# Fitting a minibinder to a bacterial sugar transporter

A histidine sits on a loop of the target, a bacterial sugar transporter, beside a helical surface of hydrophobic and polar side chains. A 94-residue minibinder meets this site with its second and third helices. All structures and binding effects here are computed, not measured.

Target sequence: MNLIQFELPKKGRRVGLINKNEVVDLTNINTAWTHTYYLFLEANRNGKTITAYLEGFSLGDADTISYNQLLASYSGDPNGWILPVLDHPSVGSCLISGTGLTHLGSMEQRAQMHTDVTEKTEEQKTDSQRIFEMGLQEGKPSLGSRGVQPEWFYKGNGAILRGHNDFLDIPDFTDDGGEEPEIVGCYIIDDDGIPCRIGFTIGNEWADHQMEKVNYLWLAPSKMRNCAVGPELVTDEKFQNIQGYCRIIRGDEEIYHSGQLLTGENHMSHSLSNLEDHHFKYPQFRVPGDVHLHFFGTMKLSFPNRPSFQSEDKIEINFGGMGASLINRVRQIPPSITPTMVKKG

Starting binder: MTKEELKIKKEELKEAIPIMIELTKEVLKHSDLFSKTNQNLSRLALVLYKFLAKQAEKIETPEQYGEVEGMFESIVQFSEDLLKKIIKELKKKQ

Mutations are always in the binder, and each mutant is built on and compared with the best design so far.

## Leu44Thr + Ser74Trp

If Leu44Thr + Ser74Trp goes ahead, the starting design is predicted to remain by far the better binder. Leu44 on helix 2 rests against target Met107, Gln129 and Glu133, while Ser74 on helix 3 hydrogen-bonds to the target's loop histidine, His267. The mutant has no reliable bound structure; threonine may cover too little surface, and tryptophan may crowd the loop.

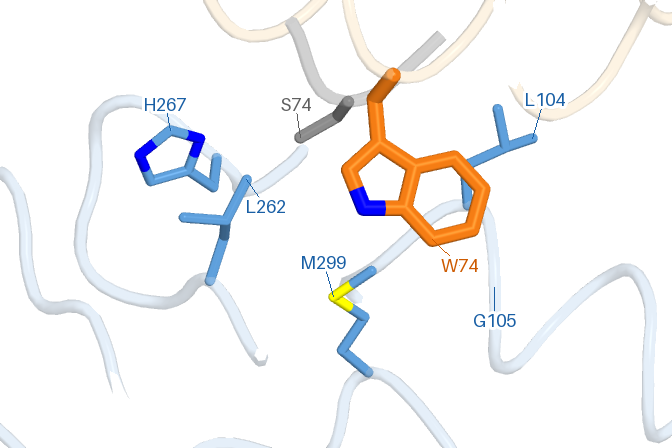
Ser74Trp is shown with the old side chain in gray, the new one in orange, and target residues, including Leu104, Leu262 and His267, in blue. The close-ups each come from a single predicted structure, whose polar contacts are dashed; the description keeps to bonds found in a majority of the models.

## Thr37Asn + Glu67Thr + Gly70Thr

Introduce Thr37Asn + Glu67Thr + Gly70Thr and you get a decline in predicted binding. Originally, Thr37 leans on target Gln112, Glu67 grazes target Asn266, and Gly70's backbone hydrogen-bonds to target His267. The mutant's placement is uncertain, but a branched threonine could hinder that close backbone approach.

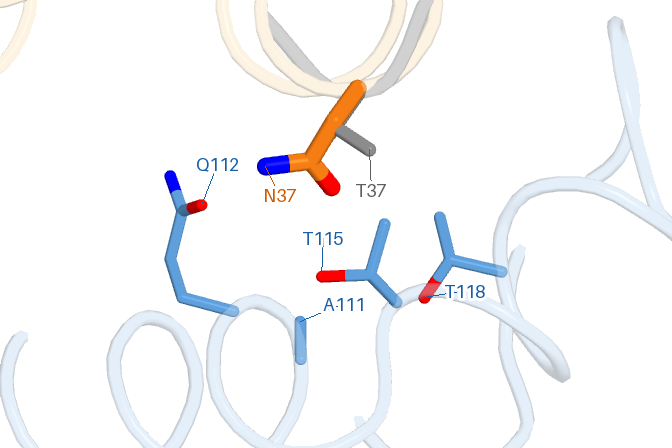
Thr37Asn is overlaid on the earlier pose, near target Gln112 and Thr115.

## Arg43Asn + Leu44Arg + Leu48Ser + Phe78Met

Try Arg43Asn + Leu44Arg + Leu48Ser + Phe78Met, and modelled binding drops. Arg43 hardly reaches the target, but Leu48 and Phe78 both cover target Leu104, and Leu44 covers target Met107. No dependable pose emerges. Replacing two leucines with charged or polar residues plausibly spoils the hydrophobic match.

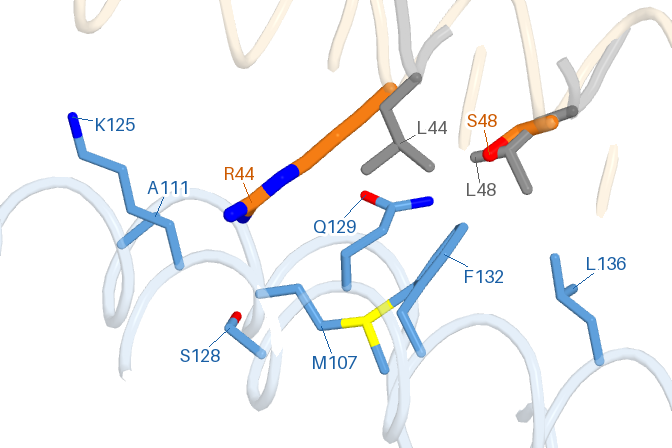
Leu44Arg + Leu48Ser appears with target Met107, Phe132 and Leu136.

## Asn40Phe + Gln77Met

With Asn40Phe + Gln77Met, the mutant is expected to roughly match the starting design, which stays. Position 40 only skims the target before and after. Gln77's hydrogen bond to the backbone of target Gln260 gives way to methionine packing against target Gln260 and Leu262, possibly an even trade.

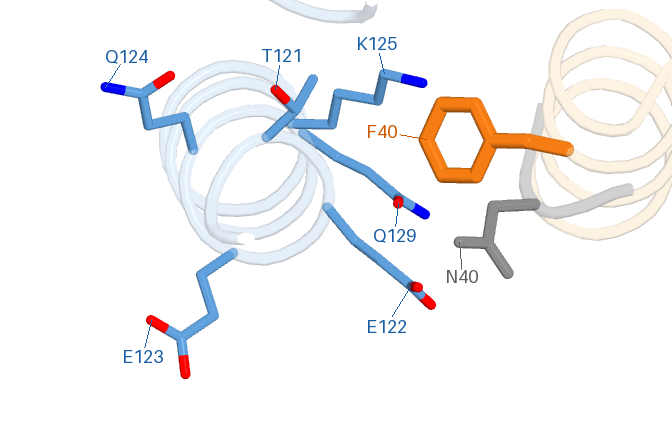
Asn40Phe is drawn with target Glu122, Gln124 and Gln129.

## Leu41His + Gly70Gln + Glu73Leu + Ile75Asn

Introducing Leu41His + Gly70Gln + Glu73Leu + Ile75Asn brings a steep decline in predicted binding. Leu41 and Ile75, which lie against target Gln112 and Leu104 respectively, both turn polar. Gly70 and Glu73 both contact target His267, so the loop contacts are also at stake. Without a trustworthy pose, these possible causes cannot be separated.

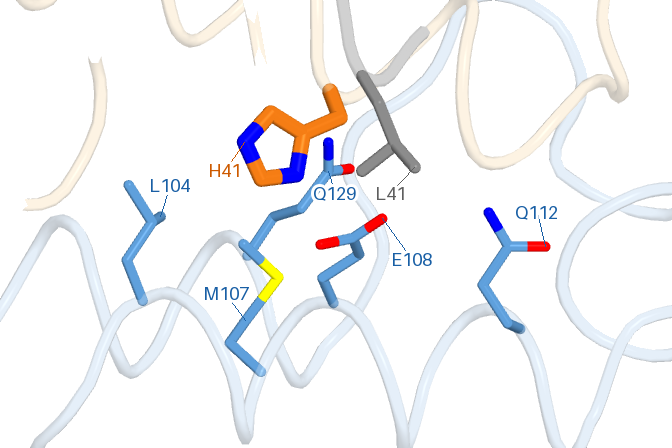
Leu41His is overlaid on the earlier pose, near target Met107 and Gln112.

## Asn40Phe + Phe51His + Val68Thr

Try Asn40Phe + Phe51His + Val68Thr, and computed binding holds about steady, so the starting design stays. Phe40 just brushes target Lys125, His51 loosens the contact with target Leu136, and position 68 has no lasting partner. A new salt bridge between binder Asp81 and target Lys300 may offset the lost packing.

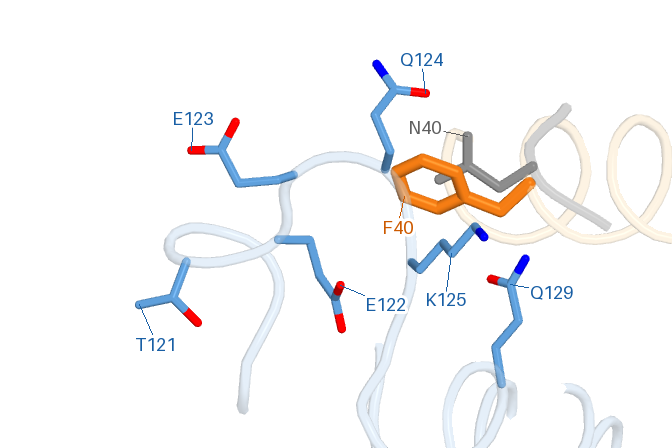
Asn40Phe appears with target Gln124, Lys125 and Gln129.

## Leu48Val + Glu67Arg

If Leu48Val + Glu67Arg goes ahead, the starting design is predicted to be far outperformed. Where Glu67 made little contact, Arg67 forms a salt bridge with target Glu265 and lies along target Lys140, despite their like charges. Valine moves position 48's packing from target Leu104 to Leu136. The salt bridge is an appealing explanation, though neither mutation is tested alone. Both are carried forward.

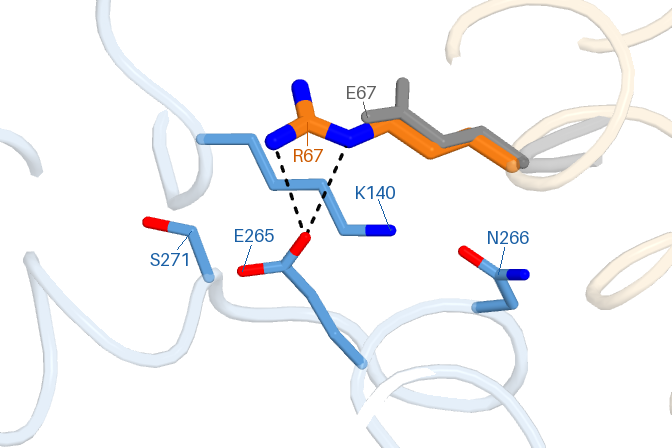
Glu67Arg is shown with target Lys140, Glu265 and Asn266.

## Thr37Lys + Asn40Phe + Met71Phe + Lys91Glu

Introduce Thr37Lys + Asn40Phe + Met71Phe + Lys91Glu and predicted binding weakens. In the best design so far, Thr37 hydrogen-bonds to target Thr115, and Asn40 to target Gln124 and Gln129. Their replacements offer only packing, which may not repay the lost bonds. Phe71 exchanges target Phe132 for His267, while position 91 stays off the interface.

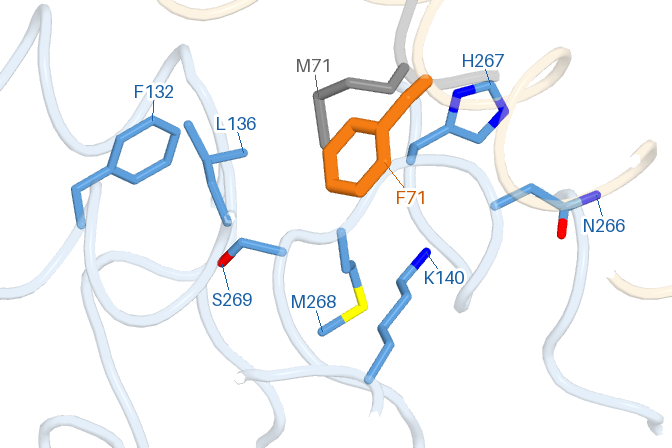
Met71Phe is drawn among target Phe132, Leu136, His267 and Met268.

## Phe51Tyr + Arg67Gln + Gly70Ser

Try Phe51Tyr + Arg67Gln + Gly70Ser, and binding falls in the model. Tyr51 gains a hydrogen bond to the backbone of target Leu136, and Ser70 preserves the bond to target His267. Neutral Gln67, however, gives up the salt bridge, and binder Val48 loses target Leu136. These losses may outweigh the additions.

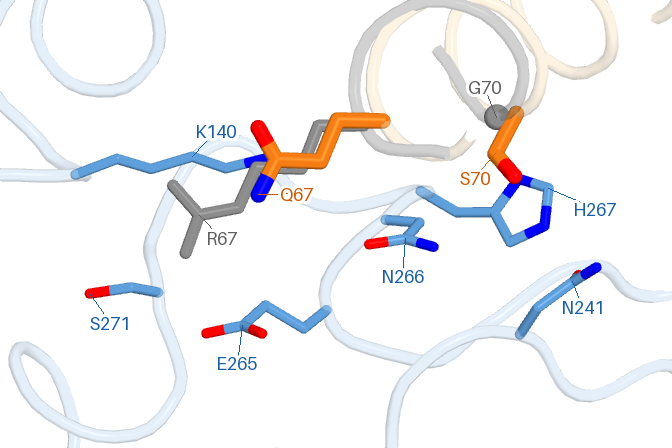
Gly70Ser + Arg67Gln appears with target Glu265, Asn266 and His267.

## Thr37His + Leu44Lys

If Thr37His + Leu44Lys is made, the best design so far is expected to remain much the stronger binder. Thr37 loses the hydroxyl suited to bonding with target Thr115, and Leu44 becomes charged. The mutant cannot be placed reliably. Although target Glu133 is nearby, lysine probably suits the neighbouring hydrophobic surface poorly.

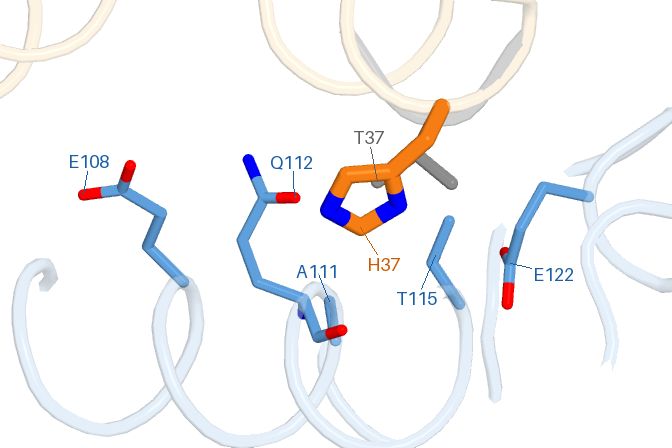
Thr37His is overlaid on the earlier pose, near target Gln112 and Thr115.

## Phe51Lys + Gly70Tyr

Introduce Phe51Lys + Gly70Tyr and the result is a large predicted loss of binding. Lysine removes the ring resting on target Leu136 and Gln137, while tyrosine adds bulk where the binder's backbone meets target His267. Either could be costly, but the bound structure is too uncertain to tell.

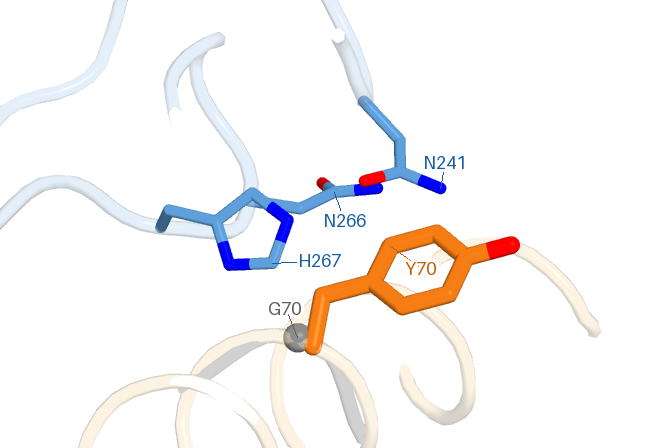
Gly70Tyr is shown with target Asn241, Asn266 and His267.

## Ser31Ala + Phe51His + Met71Phe + Glu73Gln

With Ser31Ala + Phe51His + Met71Phe + Glu73Gln, computed binding drops. Position 31 has no steady partner. His51 lets go of target Gln137, and Gln73 of target His267, while Phe71 adds target Leu104 and His267. Binder Asn40 and Leu41 also lose contacts with target Gln129, so local gains may come at a cost elsewhere.

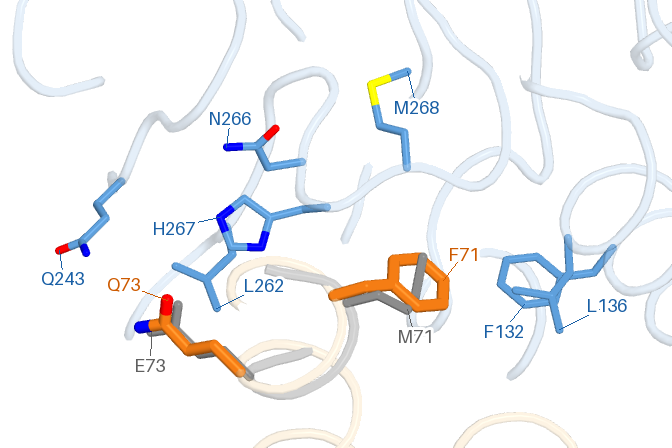
Met71Phe + Glu73Gln appears with target Phe132, Leu262 and His267.

## Thr37Ser + Leu44Phe + Arg67Gln

If Thr37Ser + Leu44Phe + Arg67Gln goes ahead, the mutant is predicted to outperform the best design so far. Phe44 keeps target Met107 and Glu133 and also reaches Gln129 and Phe132. Ser37 loses the bond to target Thr115, and Gln67 loses the salt bridge. Broader packing, including binder Met71 against target Leu104 and His267, may more than compensate. All three mutations are kept.

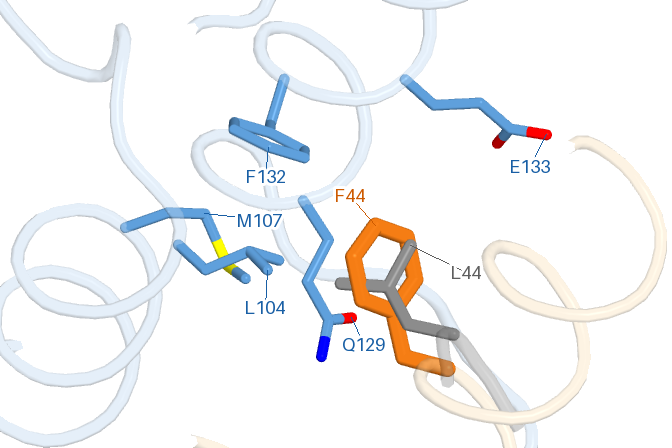
Leu44Phe is drawn with target Met107, Gln129, Phe132 and Glu133.

## Phe44Leu + Val47Thr + Gln67Arg + Ile75Gly

Introduce Phe44Leu + Val47Thr + Gln67Arg + Ile75Gly and you get an improvement in predicted binding. Arg67 restores the salt bridge, and Thr47 settles against target Glu133, which valine only grazed. Gly75 largely releases target Leu104, but binder Leu44 and Val48 now cover it, and binder Leu41 gains target Met107 and Ala111. Less bulk may let helix 2 seat differently. All four mutations carry forward.

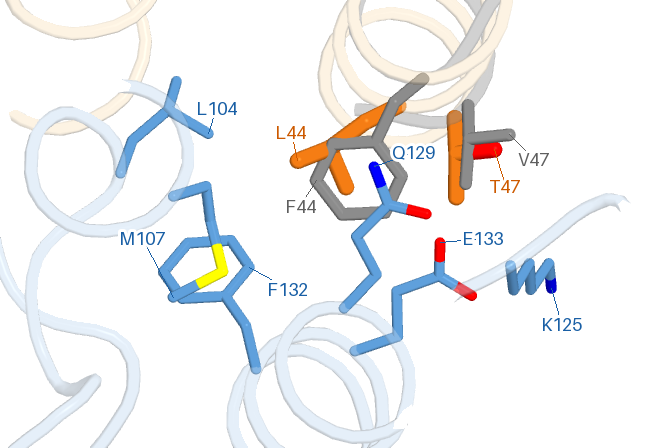
Phe44Leu + Val47Thr appears with target Leu104, Met107 and Glu133.

## Leu44Phe + Glu63Asp + Met71Phe

Try Leu44Phe + Glu63Asp + Met71Phe, and modelled binding falls sharply. Asp63 avoids the like charge of target Glu265, and both phenylalanines pack widely, each touching target Phe132. Yet binder Leu41 and Thr47 lose their recently gained contacts. Two rings may overfill this region, so Phe44's value seems to depend on its neighbours.

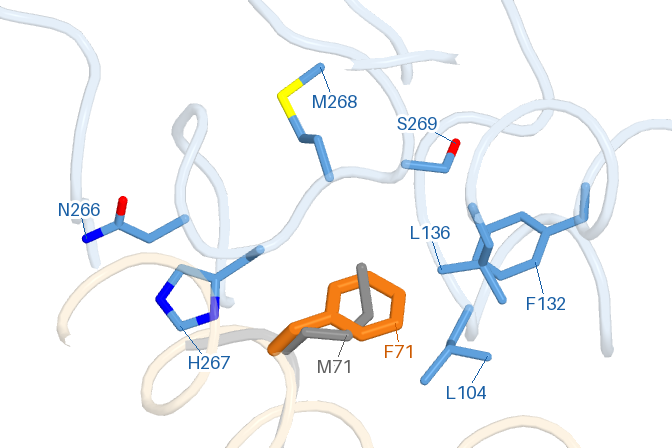
Met71Phe is shown with target Leu104, Phe132 and His267.

## Arg43Val + Leu44Val

If Arg43Val + Leu44Val goes ahead, the best design so far keeps a wide lead in predicted binding. Position 43 loses only a glancing contact with target Gln124. Val44 meets target Gln129 instead of Leu104, Met107 and Glu133, and binder Leu41 and Val48 lose packing too. Valine is probably too short at 44, and it also favours helices less than leucine does.

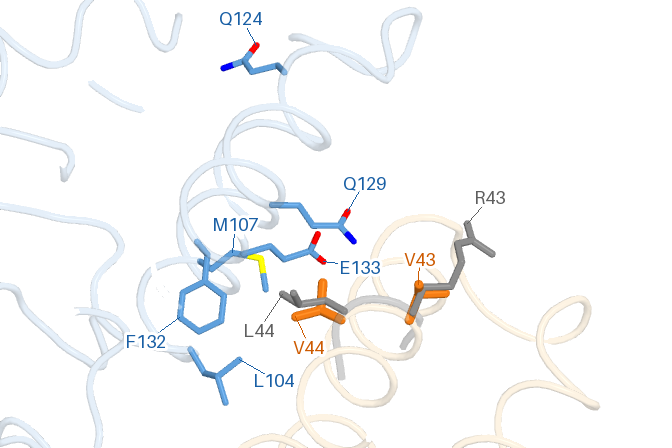
Leu44Val + Arg43Val is drawn with target Leu104, Met107, Gln124 and Gln129.

## What this target wants from a binder

The best design overall carries Thr37Ser + Val47Thr + Leu48Val + Glu67Arg + Ile75Gly and is predicted to bind far better than the start.

Final binder: MTKEELKIKKEELKEAIPIMIELTKEVLKHSDLFSKSNQNLSRLALTVYKFLAKQAEKIETPEQYGRVEGMFESGVQFSEDLLKKIIKELKKKQ

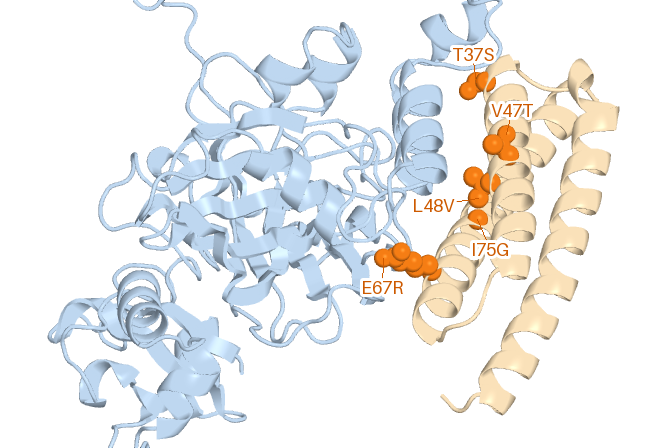
The final complex shows the target in pale blue, the binder in pale orange, and side chains that differ from the start as orange spheres.

The predictions favour a hydrophobic centre of moderate bulk. Binder Leu41, Leu44, Val48 and Phe78 cover the patch around target Leu104 and Met107. Binder Phe51 and Met71 share target Leu136, with the methionine also reaching target Phe132 and Met268.

Around that centre, they favour polar partners. Binder Gly70 and Ser74 hydrogen-bond to target His267, and binder Arg67 and Lys85 pair with target Glu265 and Glu108 respectively. At the start of helix 2, binder residues 35 to 37 bond to target Glu119, and binder Asn40 to the backbone of target Gln124.

They disfavour charged or short, branched side chains at binder position 44, anything larger than glycine at 70, and phenylalanine at 71. Every mutant with one of these ranks lower, though always alongside other mutations. Above all, the predictions favour side chains that fit together, since extra contacts at one position can accompany losses at its neighbours.